# Reading a nanobody interface, mutation by mutation

The target is an archaeal Rieske domain-containing protein.

Target sequence: MEYGKIWFGEDSESEEEPKRDRTFFERVEHRKYRTPDGDTVKVKITEYEVKILYSNGAVEIISIEKLRVCPECLKEGLLPFTSSHVCPIHGIGTIPYDPDDFYAMEVAFNK

Starting nanobody, numbered sequentially along the chain: EVQLQASGGGLVQPGGSLRLSCAASGISLTHYSMSWYRQAPGKQREVVATIFSKGGTIYQDSVEGRFTISRDMAKNTVYLQMNSLKPEDTAVYFCNAIKSRPERQSYWGQGTQVTVSS

Modelled complex:
Amino acid sequence: MEYGKIWFGEDSESEEEPKRDRTFFERVEHRKYRTPDGDTVKVKITEYEVKILYSNGAVEIISIEKLRVCPECLKEGLLPFTSSHVCPIHGIGTIPYDPDDFYAMEVAFNK
Amino acid sequence: EVQLQASGGGLVQPGGSLRLSCAASGISLTHYSMSWYRQAPGKQREVVATIFSKGGTIYQDSVEGRFTISRDMAKNTVYLQMNSLKPEDTAVYFCNAIKSRPERQSYWGQGTQVTVSS
Repeated sequence: MEYGKIWFGEDSESEEEPKRDRTFFERVEHRKYRTPDGDTVKVKITEYEVKILYSNGAVEIISIEKLRVCPECLKEGLLPFTSSHVCPIHGIGTIPYDPDDFYAMEVAFNK
Repeated sequence: EVQLQASGGGLVQPGGSLRLSCAASGISLTHYSMSWYRQAPGKQREVVATIFSKGGTIYQDSVEGRFTISRDMAKNTVYLQMNSLKPEDTAVYFCNAIKSRPERQSYWGQGTQVTVSS
């Protein structure tokens, strides 16, 4: 019987080891966004924080409690996450990140 | 069983108004984001307006200022008030319910026809 294991995301191919294997794992989501100059930014979303990996190797971490979203950035496929109340790109107000609604936002903007 | 029942479509002249309703059963709107989509003949289905579980709203650019999405939590019903209707708004309108967590869930209603013609 398997018990206790760590996953990244849903049912990735789990590799069964013949010995003890943990079945519990943390839900993790991954995203890619662009910067205004066209670079790709990788984002790891957990229940506690967003980790942003820039192409130059720099890492930014924003706790879920402080995390905000620029709706216009999300609509354009740009990195939408910030801790600022004002979007640095669009100059509009940001909204608090809500894990209960974020997937619906993505669906609504992804034609 | 989850059901979304859209109604309120019809024939209206340009500049007119209609209110669509989407009555939900089997889910509580407290936990779901609700969207209106539309599909014109030969075109892809597109999102028109969304009201999130916490009450925030977004609109497609072409309808912002003319359409208003709202909900009545006591009736478990979502509305789309459509003002200043144009022939380009002619389509079948569908409601959609999405829950992001703990698992992604999505439900669709039957469509209601909106026809705007001179």

Every structure and every verdict on binding here is a computed prediction, not a measurement.

## CDR contacts around the target's D100 and D101

Step 1 makes S33→R + S53→G + R101→K in the binder, and the predicted effect is strongly negative. Originally, both serines hydrogen-bond to the target's D101, while binder R101 rests against target P99. The variant cannot be placed reliably, so its contacts are unknown. Losing the small hydroxyl groups beside a carboxylate is a plausible cause, but no mutation is tested alone.

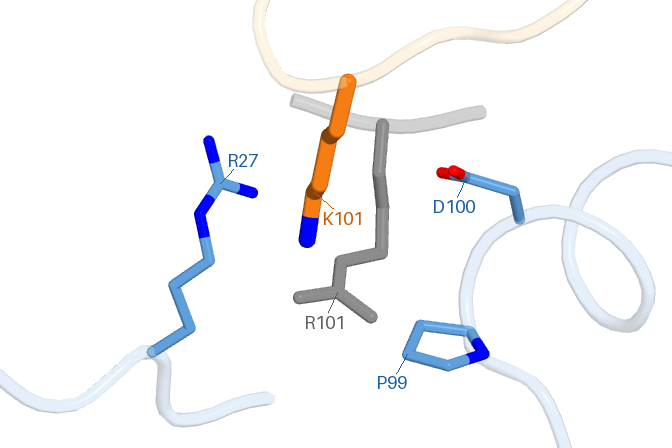
Binder R101→K near target R27, P99 and D100, with the old side chain gray, the new one orange and target residues blue. Here and below, any dashes link polar atoms that lie close in one sampled model; the discussion ignores those that don't recur across predictions.

Step 2, K99→H, is predicted to be damaging. The binder's CDR3 lysine only grazes target Y103, and the histidine variant has no dependable bound model, so the contacts do not explain the loss. The starting design remains the running best.

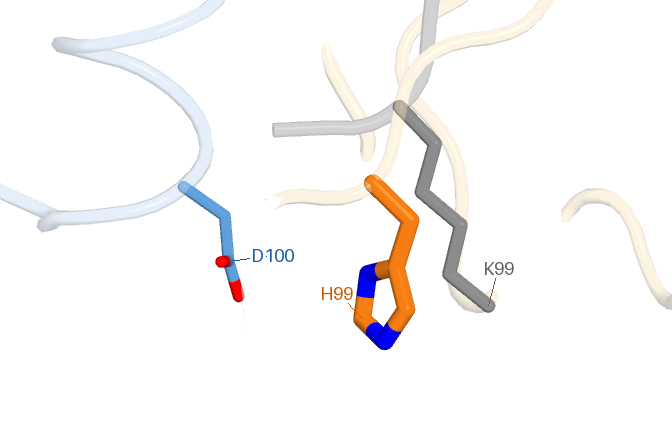
Binder K99→H, shown with target D100.

Step 3 makes F52→L in CDR2, with a strongly positive predicted effect. Leucine touches the same target residues as phenylalanine: D101, A104 and M105. The binder shifts, however, bringing its I58 against target M105 and A108 and its V47 against target K111, while CDR3 gives up some contact with target Y103 and A104. A smaller, still hydrophobic side chain may let CDR2 settle better against this helix. L52 is carried forward.

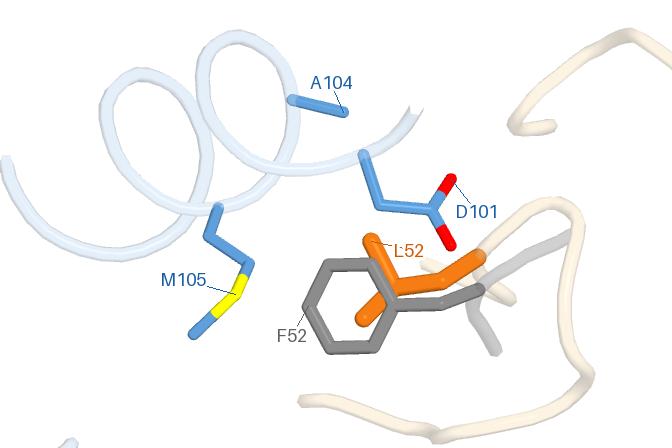
Binder F52→L beside target D101, A104 and M105.

In step 4, S100→M is predicted to be tolerated, with little change. The CDR3 serine hydrogen-bonds to the backbone of target D100. Methionine loses that bond but stays against D100 and reaches target Y103, while binder R104 loses its salt bridge to target E29. Added packing may offset the lost polar contacts. The running best keeps serine.

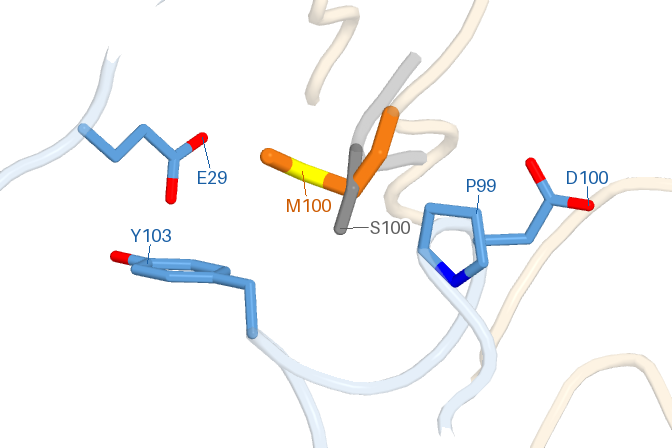
Binder S100→M with target E29, P99, D100 and Y103.

Step 5 pairs S33→G + R101→F and is predicted to be highly damaging. In CDR1, glycine loses the hydrogen bond to target D101 and scarcely reaches target A104, which binder L52 also leaves. Phenylalanine keeps arginine's contact with target P99, but replaces a salt bridge to target E47 with simple packing. Either the emptied space or the lost charge could matter, and neither mutation is kept.

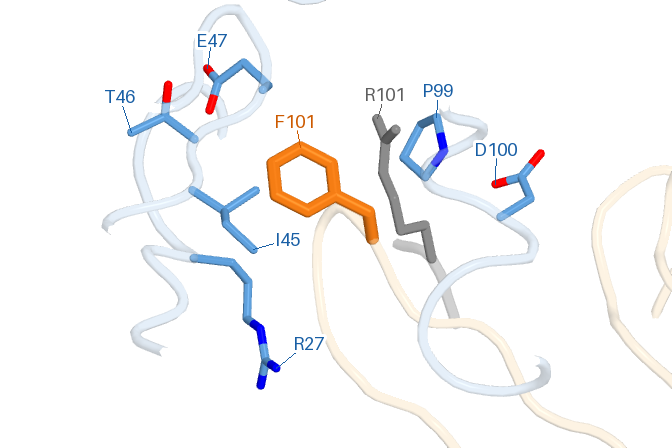
Binder R101→F among target residues including R27, E47 and P99.

## CDR2 and its neighbors along the target helix

For step 6, S53→K + G56→Y, the predicted effect is positive. Lysine gives up serine's side-chain hydrogen bond to target D101, keeps the backbone one, and forms salt bridges with target D98 and D100. Tyrosine lies against target P71 and I95, where glycine had no lasting contact. Binder K54, meanwhile, loses its salt bridge to target D100. A positive charge suits the acidic patch and a ring suits the nonpolar one, although their contributions cannot be separated. Both join the running best.

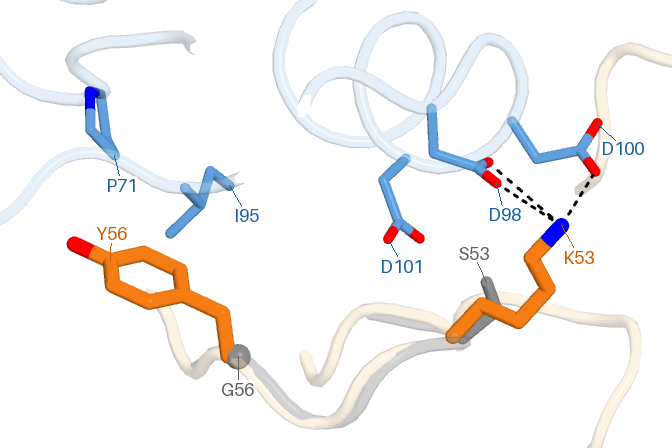
Binder S53→K + G56→Y near target P71, I95, D98, D100 and D101, with the old binder laid onto the new pose.

Step 7, S33→V + I98→V + Y107→F, is predicted to be damaging. Binder V33 trades the hydrogen bond to target D101 for packing against D101 and A104. In CDR3, the shorter V98 no longer reaches target V107, and binder position 107 makes no steady contact with either ring. Reduced hydrophobic reach might contribute, but the cause is not isolated, and the set is dropped.

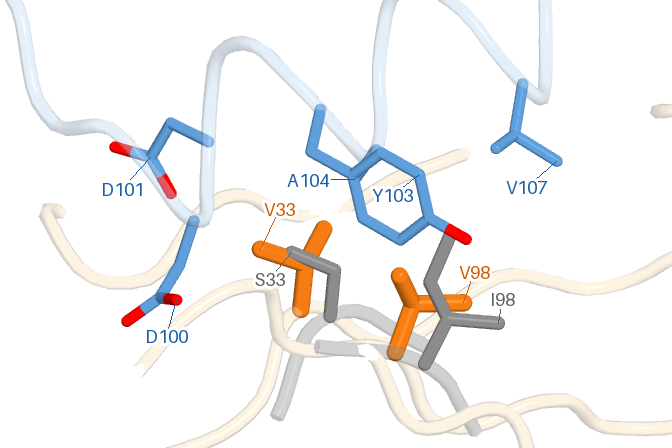
Binder S33→V + I98→V with target D100, D101, Y103, A104 and V107.

Step 8 combines L52→K + K54→L + I98→M, and the predicted effect is sharply negative. In the running best, L52 touches target D101 and M105, K54 lies against target D98, and I98 meets target Y103, A104 and V107. No trustworthy placement emerges for the variant. Putting a charge beside methionine while removing one beside aspartate may mismatch both surfaces. Nothing is carried forward.

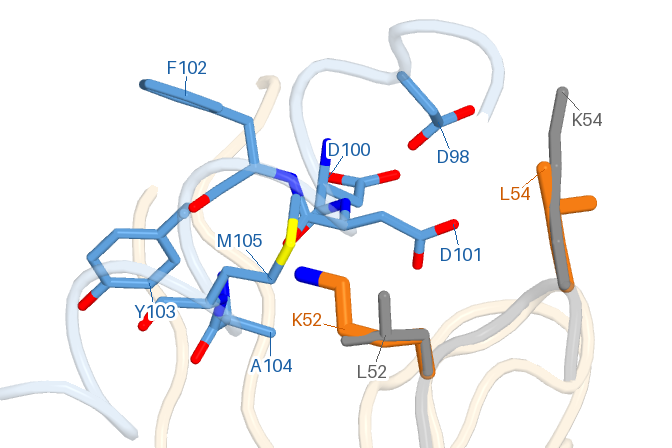
Binder L52→K + K54→L near target D98, D101 and M105, with the variant laid onto the earlier design's pose.

Step 9 brings S33→V + K54→A + S100→V, which is predicted to be advantageous. Binder V33 replaces its hydrogen bond with packing against target D100, D101 and A104. Binder A54 loses contact with target D98 but retains the backbone bond to D101, which needs no long side chain. Binder V100 keeps its backbone bond to target D100 and its contact with Y103, and adds packing against P99 and D100. Elsewhere, binder I98 leaves target A104 and V107.

The compact valines may fit the start of the helix well. S33→V also appears in step 7, however, so it does not guarantee a gain. All three mutations enter the running best.

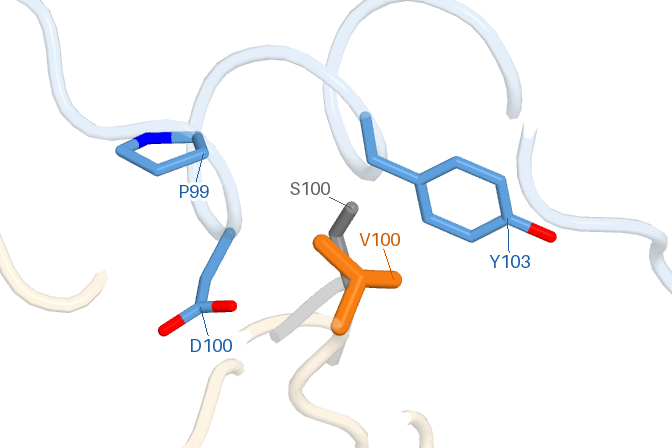
Binder S100→V beside target P99, D100 and Y103.

In step 10, K53→P + R101→Q + S106→D is predicted to be severely damaging. Binder K53 forms salt bridges with target D98 and D100, binder R101 now pairs with target E29, and binder S106 has no stable partner. The variant yields no reliable complex. Removing two positive charges and adding a negative one probably suits this acidic surface poorly, and proline lacks the backbone NH that could bond to target D101. The running best stands.

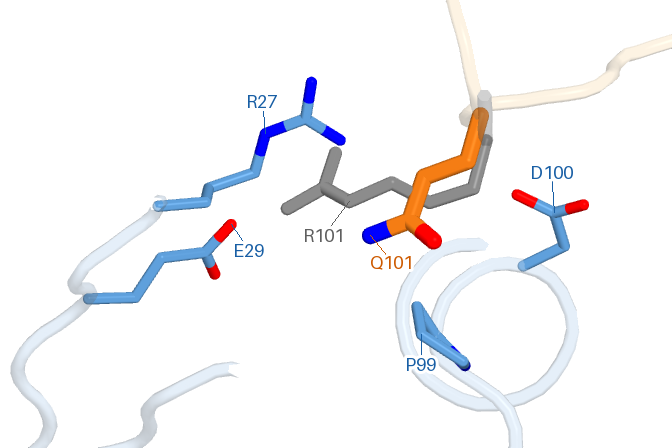
Binder R101→Q with target R27, E29, P99 and D100.

## The target's nonpolar surface and Y103

Step 11 makes L52→P + I98→E, with a strongly negative predicted effect. Proline still touches target D101 but misses M105, and glutamate loses isoleucine's contact with target Y103. Binder R101 also loses its salt bridge to target E29. Both mutations remove hydrophobic packing, a likely reason for the decline, and neither is retained.

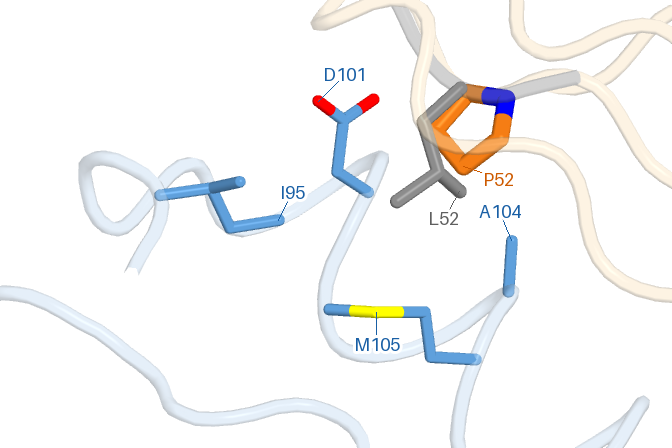
Binder L52→P near target I95, D101, A104 and M105.

Step 12, Y56→V + I58→K, is predicted to be very damaging. The binder's tyrosine covers target P71 and I95, whereas valine only brushes I95. Its isoleucine spans target M105, A108 and F109, whereas lysine retains only F109. The shorter residue seems to lack reach, and the charged one is probably a poor partner for a nonpolar patch. Y56 and I58 stay in the running best.

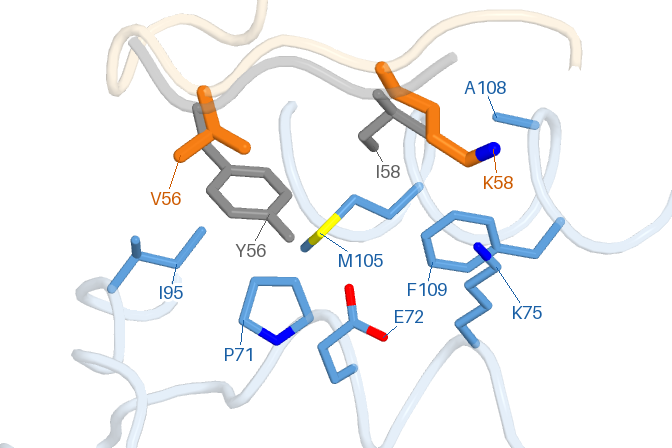
Binder Y56→V + I58→K among target residues including P71, I95, M105, A108 and F109.

For step 13, R104→M in CDR3, the predicted effect is roughly neutral. Arginine's hydrogen bond to target Y103 gives way to methionine packing against the same residue, and the backbone of binder P102 gains a bond to target R27. Tyrosine offers both a hydroxyl and a ring, which may explain why either partner serves. The running best is unchanged.

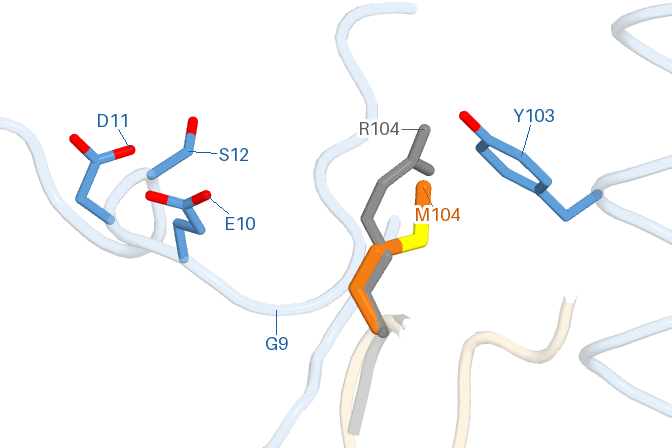
Binder R104→M with target Y103 and the stretch from G9 to S12.

## The center of the interface and its CDR3 rim

Step 14 introduces V33→I + L52→Q + R101→I, and the predicted effect is heavily negative. Binder I33 keeps only target D100. Glutamine hydrogen-bonds to the backbone of target D101 but leaves M105, and binder I101 loses target R27 and E29. As the binder shifts, its Y56 gains packing while its I58, I98 and V100 lose some. The new contacts apparently cannot make up for a disturbed central fit, and the set is discarded.

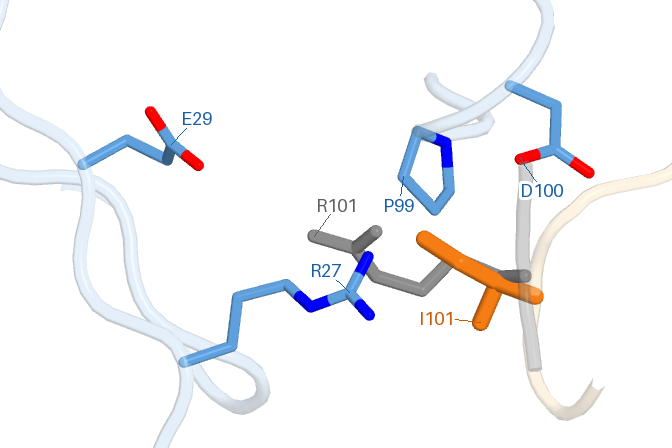
Binder R101→I near target R27, E29, P99 and D100.

Step 15, R101→S + E103→R, is predicted to be tolerated, without a clear gain. Serine preserves the contact with target P99 and the backbone bond to target D100. It loses the salt bridge to target E29, but also the close approach to the like-charged target R27, so the two effects may cancel. Binder position 103 has no persistent contact before or after. Neither mutation is adopted.

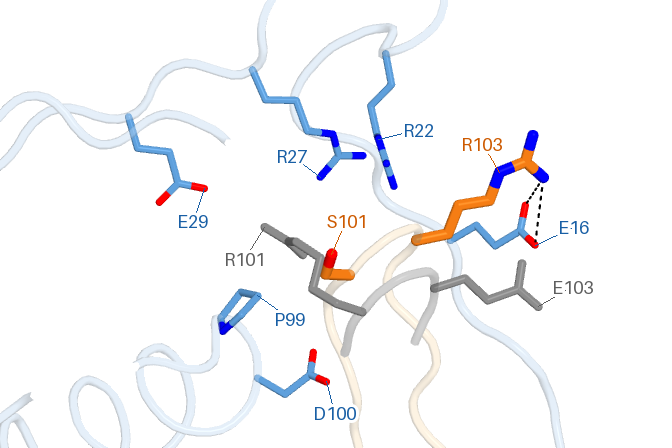
Binder R101→S + E103→R with target residues including R27, E29, P99 and D100.

In step 16, L52→V has a negative predicted effect. Valine keeps target D101 but falls short of M105. Binder A54 and Y56 gain contacts with target I95 and E72 respectively, while binder V33, V100 and R104 lose contacts. Together with step 3, this suggests a size preference: leucine reaches M105 without the bulk of phenylalanine. The running best keeps L52.

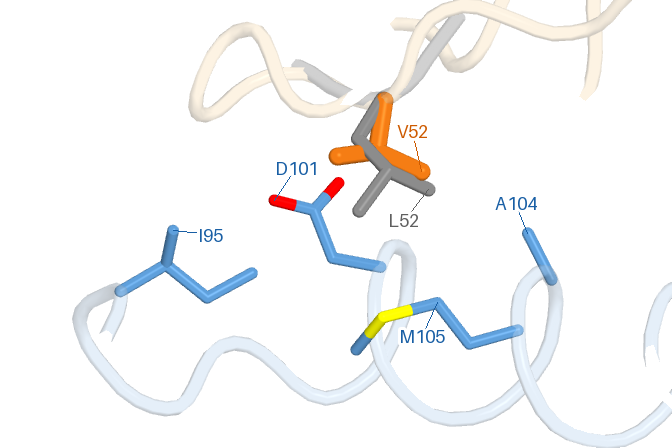
Binder L52→V beside target I95, D101, A104 and M105.

Step 17 makes V100→I, and the predicted effect is about neutral. Isoleucine maintains the packing against target P99 and Y103 and the backbone bond to D100, though it no longer packs against D100. Binder K53 adds packing with target D98. There appears to be room for the extra carbon but no benefit from it, so valine stays.

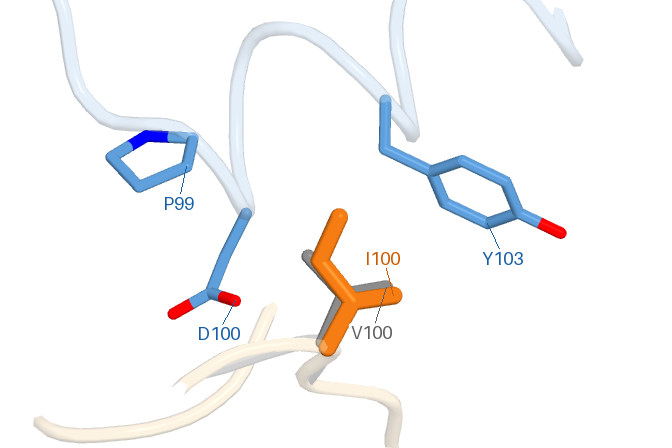
Binder V100→I with target P99, D100 and Y103.

Step 18, K53→R + I58→Y + K99→N, is predicted to be highly damaging. Beforehand, binder K53 pairs with target D98 and D100, binder I58 meets target M105, A108 and F109, and binder K99 hardly reaches target D100. The variant has no convincing bound arrangement. Larger side chains might crowd CDR2, and replacing K99 is also unfavorable in step 2, but the cause remains open. The running best holds.

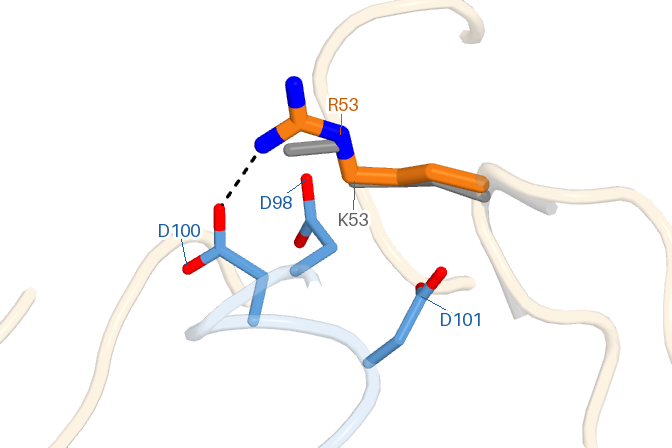
Binder K53→R near target D98, D100 and D101.

## The whole interface

The best design overall comes from step 9 and carries S33→V + F52→L + S53→K + K54→A + G56→Y + S100→V. It is predicted to bind far better than the start, with a confidently modelled interface.

Final sequence: EVQLQASGGGLVQPGGSLRLSCAASGISLTHYVMSWYRQAPGKQREVVATILKAGYTIYQDSVEGRFTISRDMAKNTVYLQMNSLKPEDTAVYFCNAIKVRPERQSYWGQGTQVTVSS

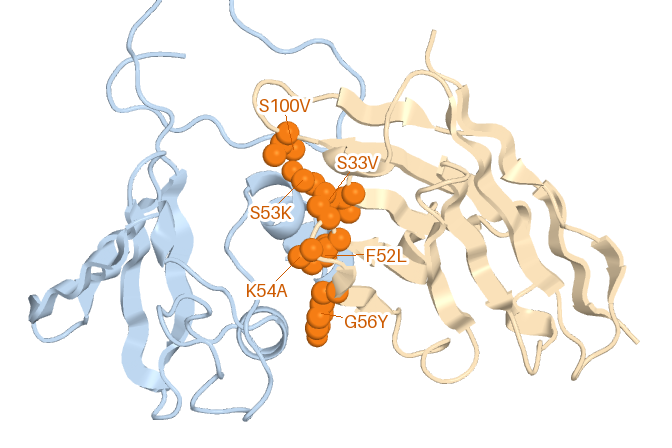
The whole final complex, with the target pale blue, the binder pale orange and side chains that differ from the start as orange spheres.

The predictions favor a binder that combines well-sized hydrophobic side chains with a positive charge at the target's acidic patch. The clearest case is leucine at binder position 52, against target D101 and M105, where it outperforms both phenylalanine and valine. Evidence from combined mutations supports lysine at 53 for target D98 and D100, tyrosine at 56 for target P71 and I95, and isoleucine at 58 for target M105, A108 and F109. Valines at binder positions 33 and 100 pack around the start of the helix, while the backbones of CDR2 and CDR3 bond to target D101 and D100.

The modelled CDR3 allows some freedom, accepting isoleucine at 100, methionine at 104, and serine at 101 alongside arginine at 103. The predictions argue against replacing binder K99, despite its sparse contacts. With less certainty, because these mutations come in groups, they also argue against prolines at binder positions 52 and 53, glycine or arginine at 33, and charges at the hydrophobic positions 52, 58 and 98.